# Designing an antibody Fv against a response regulator

The target was a response regulator from Halalkalibacter oceani, and the sequence used may be just one domain of it. The site lay across helices and the neighbouring loops and strand. Binding effects were judged by computer modelling, so all structures and outcomes here were computed, not measured.

Target sequence: MERILICDDSRFIRSVLKDIFVKLGHTVIDEVSNGAEAIQAYEYYQPSLVTLDLEMPGIDGIRALQLLVTSFPKAKVIIISGNRNKELLFESLRSGAKYYISKPVTEDKIIDAFRKLNISTS

Starting antibody Fv: VH: EVQLVQSGAEVKKPGESLRISCKGSGYDLDNYFIEWVRQMPGKGLEWMGDIFIDMDLLTYSPSFQGHVTISADKSISTAYLQWSSLKASDTAMYYCARPGRAGYDYKSYWGQGTLVTVSS VL: DIVMTQTPLSLPVTPGEPASISCKSSQSLLMKQLGQNRLTWYLQKPGQSPQLLIYWASNRASGVPDRFSGSGSGTDFTLKISRVEAEDVGVYYCQNTLSLTRTFGQGTKLEIK

Backbone model:
């Protein structure tokens, strides 16, 4: 059972992710809408998993990823992205993201990612 | 400590197939890139391509696309470089490497190299 | 692909003297989102695998002596050795570490006169 922090500036996307994660037997311990909040929430809650949107306004997504993994080397971060910029996606993986999920987010995509990461889907 | 251990030297003839390996060991090696680099005798380093072990994400240098196959087996932390039909011009030292990661460590790890000799 | 051009290709140096190696890229290596120049320097000593010297144009890797320094931005980069020692012999490579295709320069062979 994972304790999940959701970081996305879209309330709609956060709601979709939360519904899927709860259905799969996990806990969403907090939702944040920017990188600064993600760092603070991570420090406070010590989540087992973070989902992070790359398309937050400005450079917040990739900078938040770098700060998270630098400050918390054991952080497990899954990238959520509708971005077709392959270079930014590869950079996030090179920076320490564990996986990525393309938008639109679906239950099947989450299940596939969790299985590859050995995270429960029951 | 992180280590990349490559398979041993190979002596082959033109037209033969070959697969060489790069096995990672040490701390958590999941979710990382492995790069392949060629060095022909007396020449410089040439970047061939990379693979992100946990996903089907590959990049080939245009010079090598279609000429080699990069693959991996996550269950044994191993990346592969493969030729279906070797040429004499494939004679070279081949290195695998794990590039540095900004959020984890900024260290570059290199295998010891695999010498491939292709001659009749 | 981004072409990386090193000069000189051969660099004979007297021990104790400075050395300087130029690396030019055909396109900017600045990652604007993070403000980092994604240029990496390696040393390959005779008979060895390459070893990391400098990352992001100017940051020394752990264990690299402070006589090594990197500078530059955009398309023009320089590696300097303030006082060359015998152990510095080998081939120095710059690498584009911005793009998907992570091309190397041709190498600069540093030799002791």
């Amino acid at each position: 059972m994972e304790r999940i922090l959701i970081c996305d500036d879209s309330r709609f996307i956060r709601s979709v992710l939360k519904d899927i994660f709860v259905k799969l037997g996990h806990t969403v311990i907090d939702e944040v809408s920017n990188g600064a909040e993600a760092i603070q929430a991570y420090e406070y809650y010590q989540p087992s998993l973070v989902t992070l949107d790359l398309e937050m306004p400005g450079i917040d997504g990739i900078r938040a990823l770098q700060l998270l993994v630098t400050s918390f080397p054991k952080a497990k971060v899954i990238i959520i992205s509708g971005n077709r910029n392959k270079e930014l996606l590869f950079e996030s993986l090179r920076s320490g993201a564990k996986y990525y999920i393309s938008k639109p987010v679906t239950e099947d995509k989450i299940i596939d990612a969790f299985r590859k990461l050995n995270i429960s889907t029951s | 400590e992180v280590q990349l251990v490559q398979s041993g030297a190979e002596v082959k003839k033109p037209g033969e197939s070959l697969r060489i390996s790069c096995k990672g060991s040490g701390y958590d090696l999941d979710n990382y890139f492995i790069e392949w680099v060629r060095q022909m005798p007396g020449k410089g380093l040439e970047w061939m391509g990379d693979i992100f072990i946990d996903m089907d994400l590959l990049t080939y240098s245009p010079s090598f696309q279609g000429h080699v196959t990069i693959s991996a087996d996550k269950s044994i932390s191993t990346a592969y470089l493969q030729w279906s039909s070797l040429k004499a011009s494939d004679t070279a030292m081949y290195y695998c490497a794990r590039p540095g990661r900004a959020g984890y460590d900024y260290k570059s790890y290199w295998g010891q190299g695999t010498l491939v000799t292709v001659s009749s | 692909d981004i072409v990386m051009t090193q000069t000189p290709l051969s660099l004979p140096v007297t021990p104790g003297e400075p050395a300087s190696i130029s690396c030019k890229s055909s396109q900017s290596l600045l990652m604007k989102q993070l403000g980092q120049n994604r240029l990496t320097w390696y040393l390959q000593k005779p008979g060895q695998s390459p070893q990391l010297l400098i990352y992001w144009a100017s940051n020394r890797a752990s264990g690299v002596p402070d006589r090594f320094s990197g500078s530059g931005s955009g398309t023009d980069f320089t590696l300097k050795i303030s006082r060359v020692e015998a152990e510095d012999v080998g081939v120095y490579y710059c690498q584009n570490t911005l793009s998907l295709t992570r091309t190397f320069g041709q190498g600069t062979k540093l030799e002791i006169k």

Binder residues are marked HC (heavy chain) or LC (light chain), and unmarked residues belong to the target. Numbering runs sequentially along each chain, without an antibody numbering scheme. Each round was built on, and compared with, the best design so far.

Round 1. The swaps were HC asparagine 31 to threonine, HC isoleucine 53 to proline and LC methionine 31 to phenylalanine. HC Asn31 had rested against Lys98 and LC Met31 against Glu91, while HC Ile53 had no stable contact. Predicted binding was essentially unchanged, so the starting design stayed. Each new residue behaved like its predecessor, which probably explains the tie, although HC Met55 also reached Leu93.

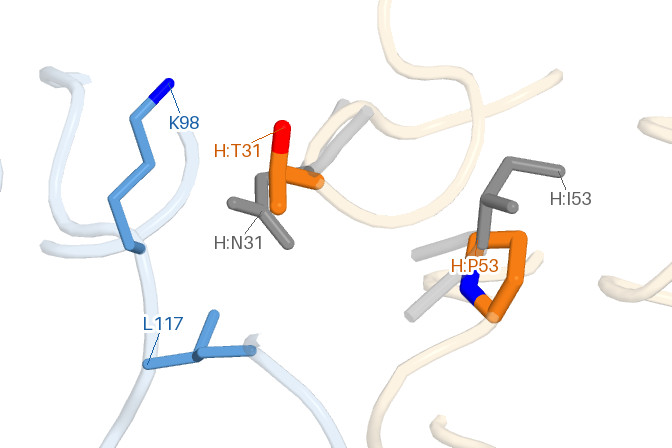
HC asparagine 31 to threonine and isoleucine 53 to proline, with Lys98 and Leu117; in close-ups, old side chains are gray, new ones orange and target residues blue. In every panel, a dashed line is a polar contact in that particular model; the text counts only contacts that most of the models share.

Round 2. In CDR-H2 came HC phenylalanine 52 to tyrosine and HC aspartate 54 to glutamine. The phenylalanine had lain against Leu93, and the aspartate had only grazed Tyr99 and Lys116. The pair was predicted to strengthen binding greatly, and both were carried forward. HC Tyr52 kept Leu93 and hydrogen-bonded to the backbone of Ala97 and Lys98, while HC Gln54 settled against Tyr99 and Leu117. HC Met55 gained Leu93, and HC Leu57 gained Tyr100. An added hydroxyl and a longer, neutral side chain plausibly improved the fit, but their shares could not be separated.

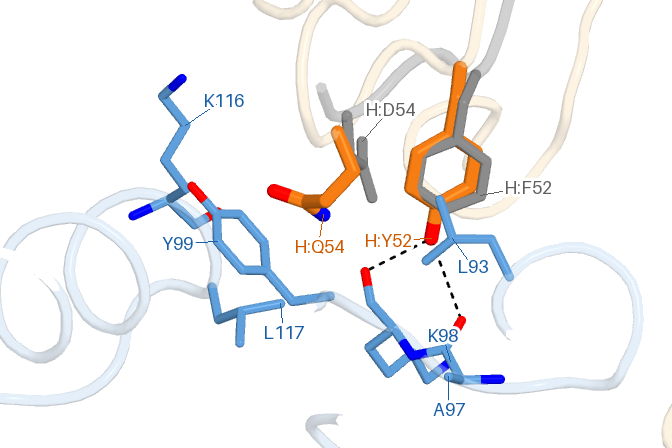
HC phenylalanine 52 to tyrosine and aspartate 54 to glutamine, with Leu93, Ala97, Lys98, Tyr99, Lys116 and Leu117.

Round 3. HC asparagine 31 to aspartate was combined with LC arginine 38 to proline and LC leucine 100 to phenylalanine. The old residues had, respectively, touched Lys98, formed a salt bridge with Glu91, and sat against Lys86, Glu87 and Phe90. Binding was predicted to weaken sharply, and the swaps were dropped. HC Asp31 made a salt bridge with Lys98, but the Glu91 bridge vanished and LC Phe100 kept only Glu87. One new charge pair apparently could not offset these losses, and proline may also have distorted CDR-L1.

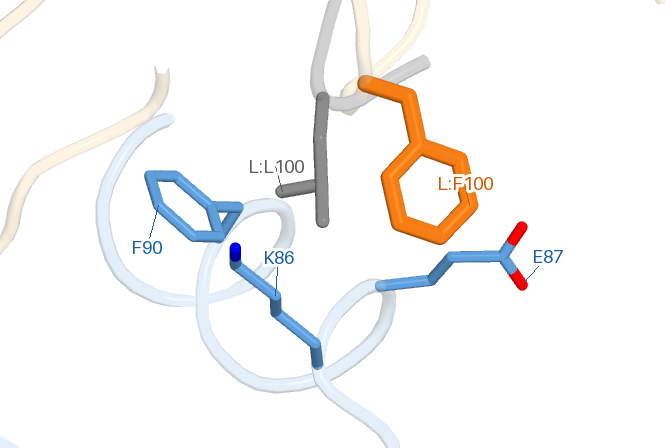
LC leucine 100 to phenylalanine, with Lys86, Glu87 and Phe90.

Round 4. Next were LC leucine 34 to tryptophan, where the leucine had touched Ile62, Arg63 and Gln66, and LC leucine 100 to tyrosine, beside Lys86, Glu87 and Phe90. The model predicted much weaker binding, so neither was kept. LC Trp34 retained only Gln66, and LC Gln33 lost Ile62. LC Tyr100 held the leucine's partners and added a backbone hydrogen bond with Glu87. The contacts thus pointed more toward the bulky tryptophan, without clearing the tyrosine.

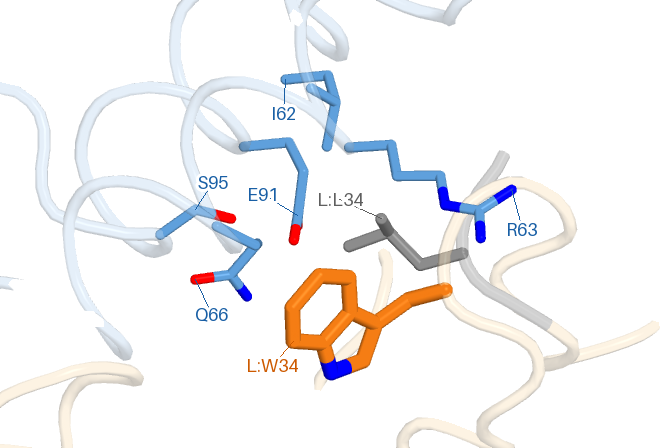
LC leucine 34 to tryptophan, with Ile62, Arg63, Gln66, Glu91 and Ser95.

Round 5. This round tried HC leucine 57 to valine, HC alanine 102 to glycine and LC arginine 38 to tryptophan. The leucine had spanned Phe90 and Tyr100, the alanine had touched Ser95 and shared a backbone hydrogen bond with Arg94, and the arginine had paired with Glu91. Together they were predicted to weaken binding severely and were discarded. The complex could not be modelled reliably, so the new contacts were unknown. Shorter reach, a floppier CDR-H3 and the missing charge were all possible causes.

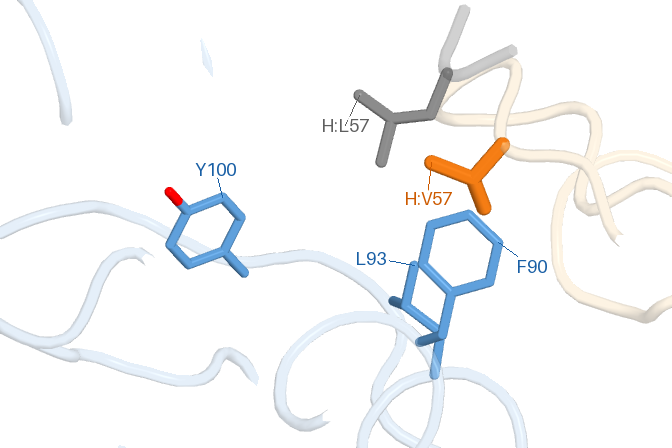
HC leucine 57 to valine, with Phe90, Leu93 and Tyr100.

Round 6. HC methionine 55 to isoleucine accompanied HC threonine 59 to asparagine. The methionine had stretched across Leu93, Tyr99 and Tyr100, whereas the threonine had just brushed Phe90. Predicted binding fell steeply, and the best design so far stood. HC Asn59 met Phe90 and hydrogen-bonded to Lys86, but HC Ile55 reached only Tyr99, and HC Leu57 lost Tyr100. A shorter, branched side chain probably covered this hydrophobic patch less well than flexible methionine.

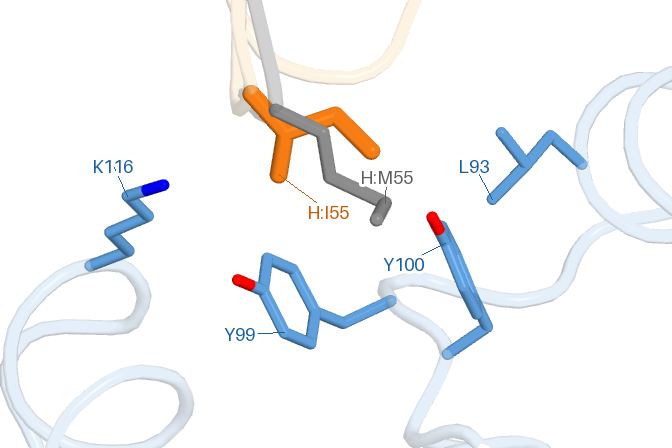
HC methionine 55 to isoleucine, with Leu93, Tyr99, Tyr100 and Lys116.

Round 7. The swaps were HC arginine 101 to leucine and LC glutamine 33 to arginine. The original arginine had touched Gly96 and hydrogen-bonded to the backbone of Leu93 and Ala97, and the glutamine had touched Ile62. They were predicted to weaken binding and were set aside. LC Arg33 formed salt bridges with Glu55 and Asp60, but HC Leu101 merely leaned on Arg94. Leucine's side chain cannot donate hydrogen bonds, a loss that may have outweighed the new bridges.

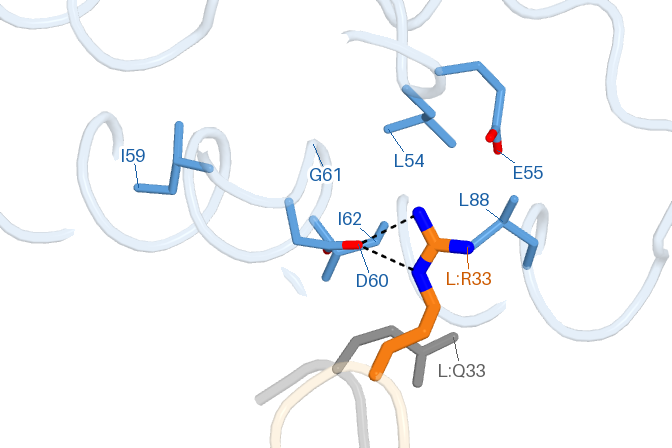
LC glutamine 33 to arginine, with Glu55, Asp60, Ile62 and Leu88.

Round 8. HC asparagine 31 to threonine returned, alongside HC alanine 102 to proline and HC tyrosine 104 to glutamate. The old residues had contacted Lys98, Arg94 and Ser95, and Gly96, respectively. This combination was predicted to strengthen binding and became the best design so far. HC Thr31 stayed on Lys98, HC Pro102 gave up the Arg94 hydrogen bond but touched Gln66 and Ser95, and HC Glu104 made no lasting contact. LC Gln36 and LC Trp56 also engaged Gln66, and HC Gln54 bonded to the Lys116 backbone. Proline may have stiffened CDR-H3 in a useful shape, though no swap was tested alone.

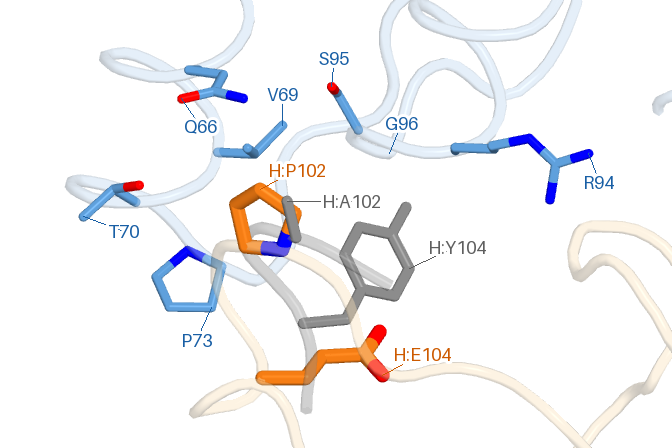
HC alanine 102 to proline and tyrosine 104 to glutamate, with Gln66, Arg94, Ser95 and Gly96.

Round 9. HC phenylalanine 33 to tyrosine was paired with LC leucine 100 to phenylalanine. The HC ring had lain on Phe90, Leu93 and Arg94, and the leucine on Lys86, Glu87 and Phe90. Much weaker binding was predicted, and both were rejected. HC Tyr33 lost Phe90, and LC Phe100 lost Lys86. The area around Phe90 may have had little room for larger groups, consistent with both earlier aromatic swaps at LC 100.

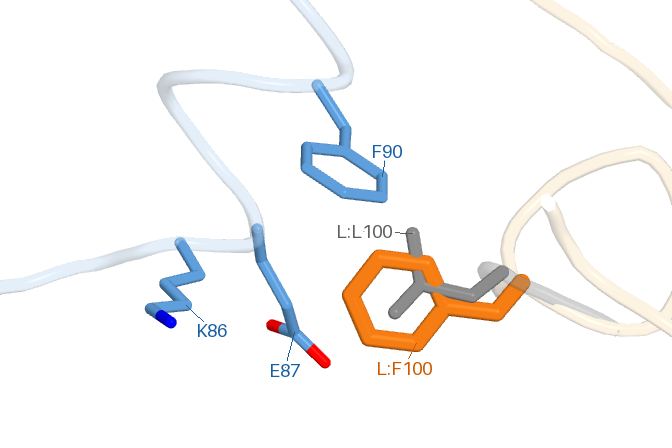
LC leucine 100 to phenylalanine, with Lys86, Glu87 and Phe90.

Round 10. HC phenylalanine 33 to isoleucine, at the same Phe90, Leu93 and Arg94 patch, came with LC leucine 34 to glutamine, beside Ile62 and Arg63. These were predicted to weaken binding and were not retained. HC Ile33 kept all its neighbours, while LC Gln34 touched Ile62 and Gln66 and hydrogen-bonded to Asp60. However, HC Tyr52 lost its backbone hydrogen bonds, and HC Thr31 moved from Lys98 to Tyr99, suggesting a costly shift of the heavy chain.

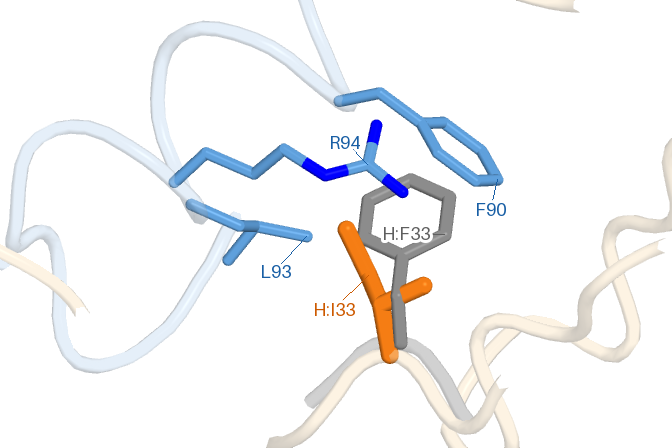
HC phenylalanine 33 to isoleucine, with Phe90, Leu93 and Arg94, the old binder laid onto the new pose.

Round 11. The swaps were LC methionine 31 to phenylalanine, LC asparagine 37 to glutamine and LC leucine 98 to valine. Only the methionine had made stable contacts, with Ile62 and Glu91. Predicted binding hardly moved, and the round 8 design remained. LC Phe31 kept just Glu91, LC Gln37 stayed out of contact and LC Val98 skimmed Glu87. These positions seemed tolerant of such changes.

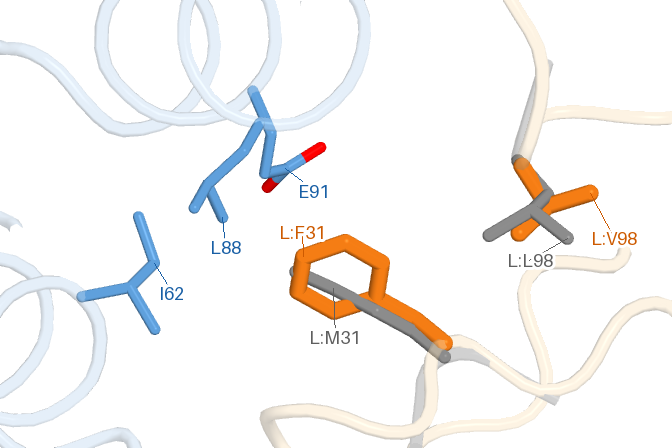
LC methionine 31 to phenylalanine and leucine 98 to valine, with Ile62, Leu88 and Glu91.

Round 12. HC leucine 58 to tyrosine joined LC glutamine 36 to arginine and LC arginine 102 to lysine. The leucine had grazed Lys86, the glutamine had hydrogen-bonded to Gln66, and the arginine had lain against Arg94 despite their like charges. The set was predicted to weaken binding and was left behind. HC Tyr58 and LC Arg36 found no steady partner, while LC Lys102 stayed near Arg94 without packing against it. Lysine lacks arginine's flat, stackable tip, so it may have kept the repulsion without the compensation.

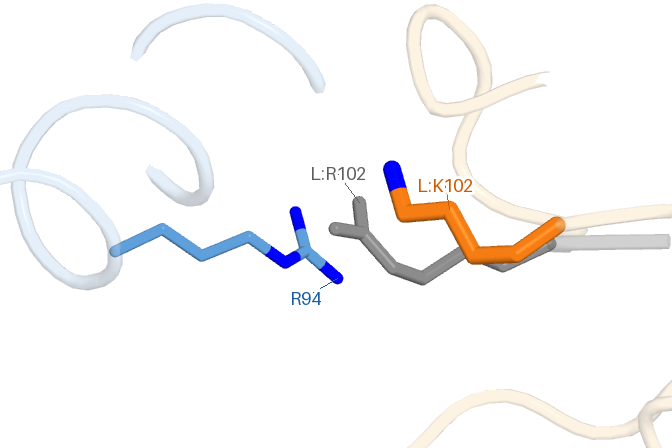
LC arginine 102 to lysine, with Arg94.

Round 13. This round made HC methionine 55 to phenylalanine, HC glycine 103 to phenylalanine and LC glutamine 36 to asparagine. The methionine had covered Leu93, Tyr99 and Tyr100, the glycine had skirted Val69, Thr70 and Pro73, and the glutamine had bonded to Gln66. A large loss of binding was predicted, so none was adopted. HC Phe103 pressed against Gln66, Val69 and Thr70, but HC Phe55 lost Leu93, LC Asn36 lost Gln66 and HC Tyr52 lost its backbone bonds. The added rings may have pushed the loops out of position.

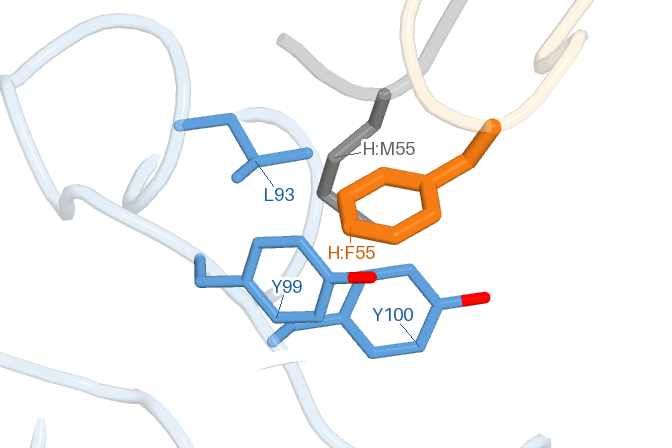
HC methionine 55 to phenylalanine, with Leu93, Tyr99 and Tyr100.

Round 14. HC isoleucine 53 to proline and LC methionine 31 to phenylalanine were tried again. The isoleucine had no regular partner, and the methionine had touched Ile62 and Glu91. The prediction showed no real change in binding, and the best design so far was retained. HC Pro53 made no stable contact and LC Phe31 kept both partners, again suggesting tolerant positions.

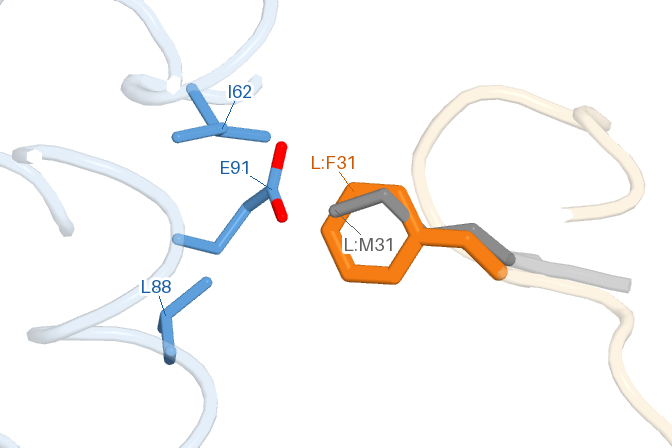
LC methionine 31 to phenylalanine, with Ile62, Leu88 and Glu91.

The overall best design came from round 8. It carried HC Thr31, Tyr52, Gln54, Pro102 and Glu104, with the light chain unchanged. Its interface was modelled with confidence, and it was predicted to bind far more strongly than the starting design.

Final sequence: VH: EVQLVQSGAEVKKPGESLRISCKGSGYDLDTYFIEWVRQMPGKGLEWMGDIYIQMDLLTYSPSFQGHVTISADKSISTAYLQWSSLKASDTAMYYCARPGRPGEDYKSYWGQGTLVTVSS VL: DIVMTQTPLSLPVTPGEPASISCKSSQSLLMKQLGQNRLTWYLQKPGQSPQLLIYWASNRASGVPDRFSGSGSGTDFTLKISRVEAEDVGVYYCQNTLSLTRTFGQGTKLEIK

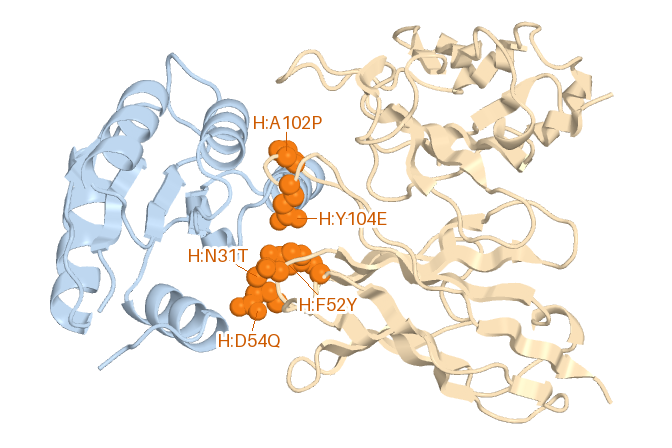
The whole final complex, with the target pale blue, the binder pale orange and side chains that differ from the start as orange spheres.

Because swaps always came in groups, the preferences at each position are inferences. The predictions favored close hydrophobic cover of Phe90, Leu93, Tyr99 and Tyr100, supplied by HC Phe33, flexible HC Met55, HC Leu57 and LC Leu100. They favored tyrosine at HC 52 and glutamine at HC 54 to bond with the backbone at Ala97, Lys98 and Lys116, and arginine at HC 101 nearby.

The favored designs also paired HC Asp50 with Arg94 and LC Arg38 with Glu91, and kept LC Arg102 against Arg94. Around Ile62 and Gln66, the best had LC Leu34, LC Gln36 and HC Pro102. The predictions argued against aromatic rings at LC 34, LC 100 and HC 55, against removing LC Arg38, and against trading established contacts for new salt bridges.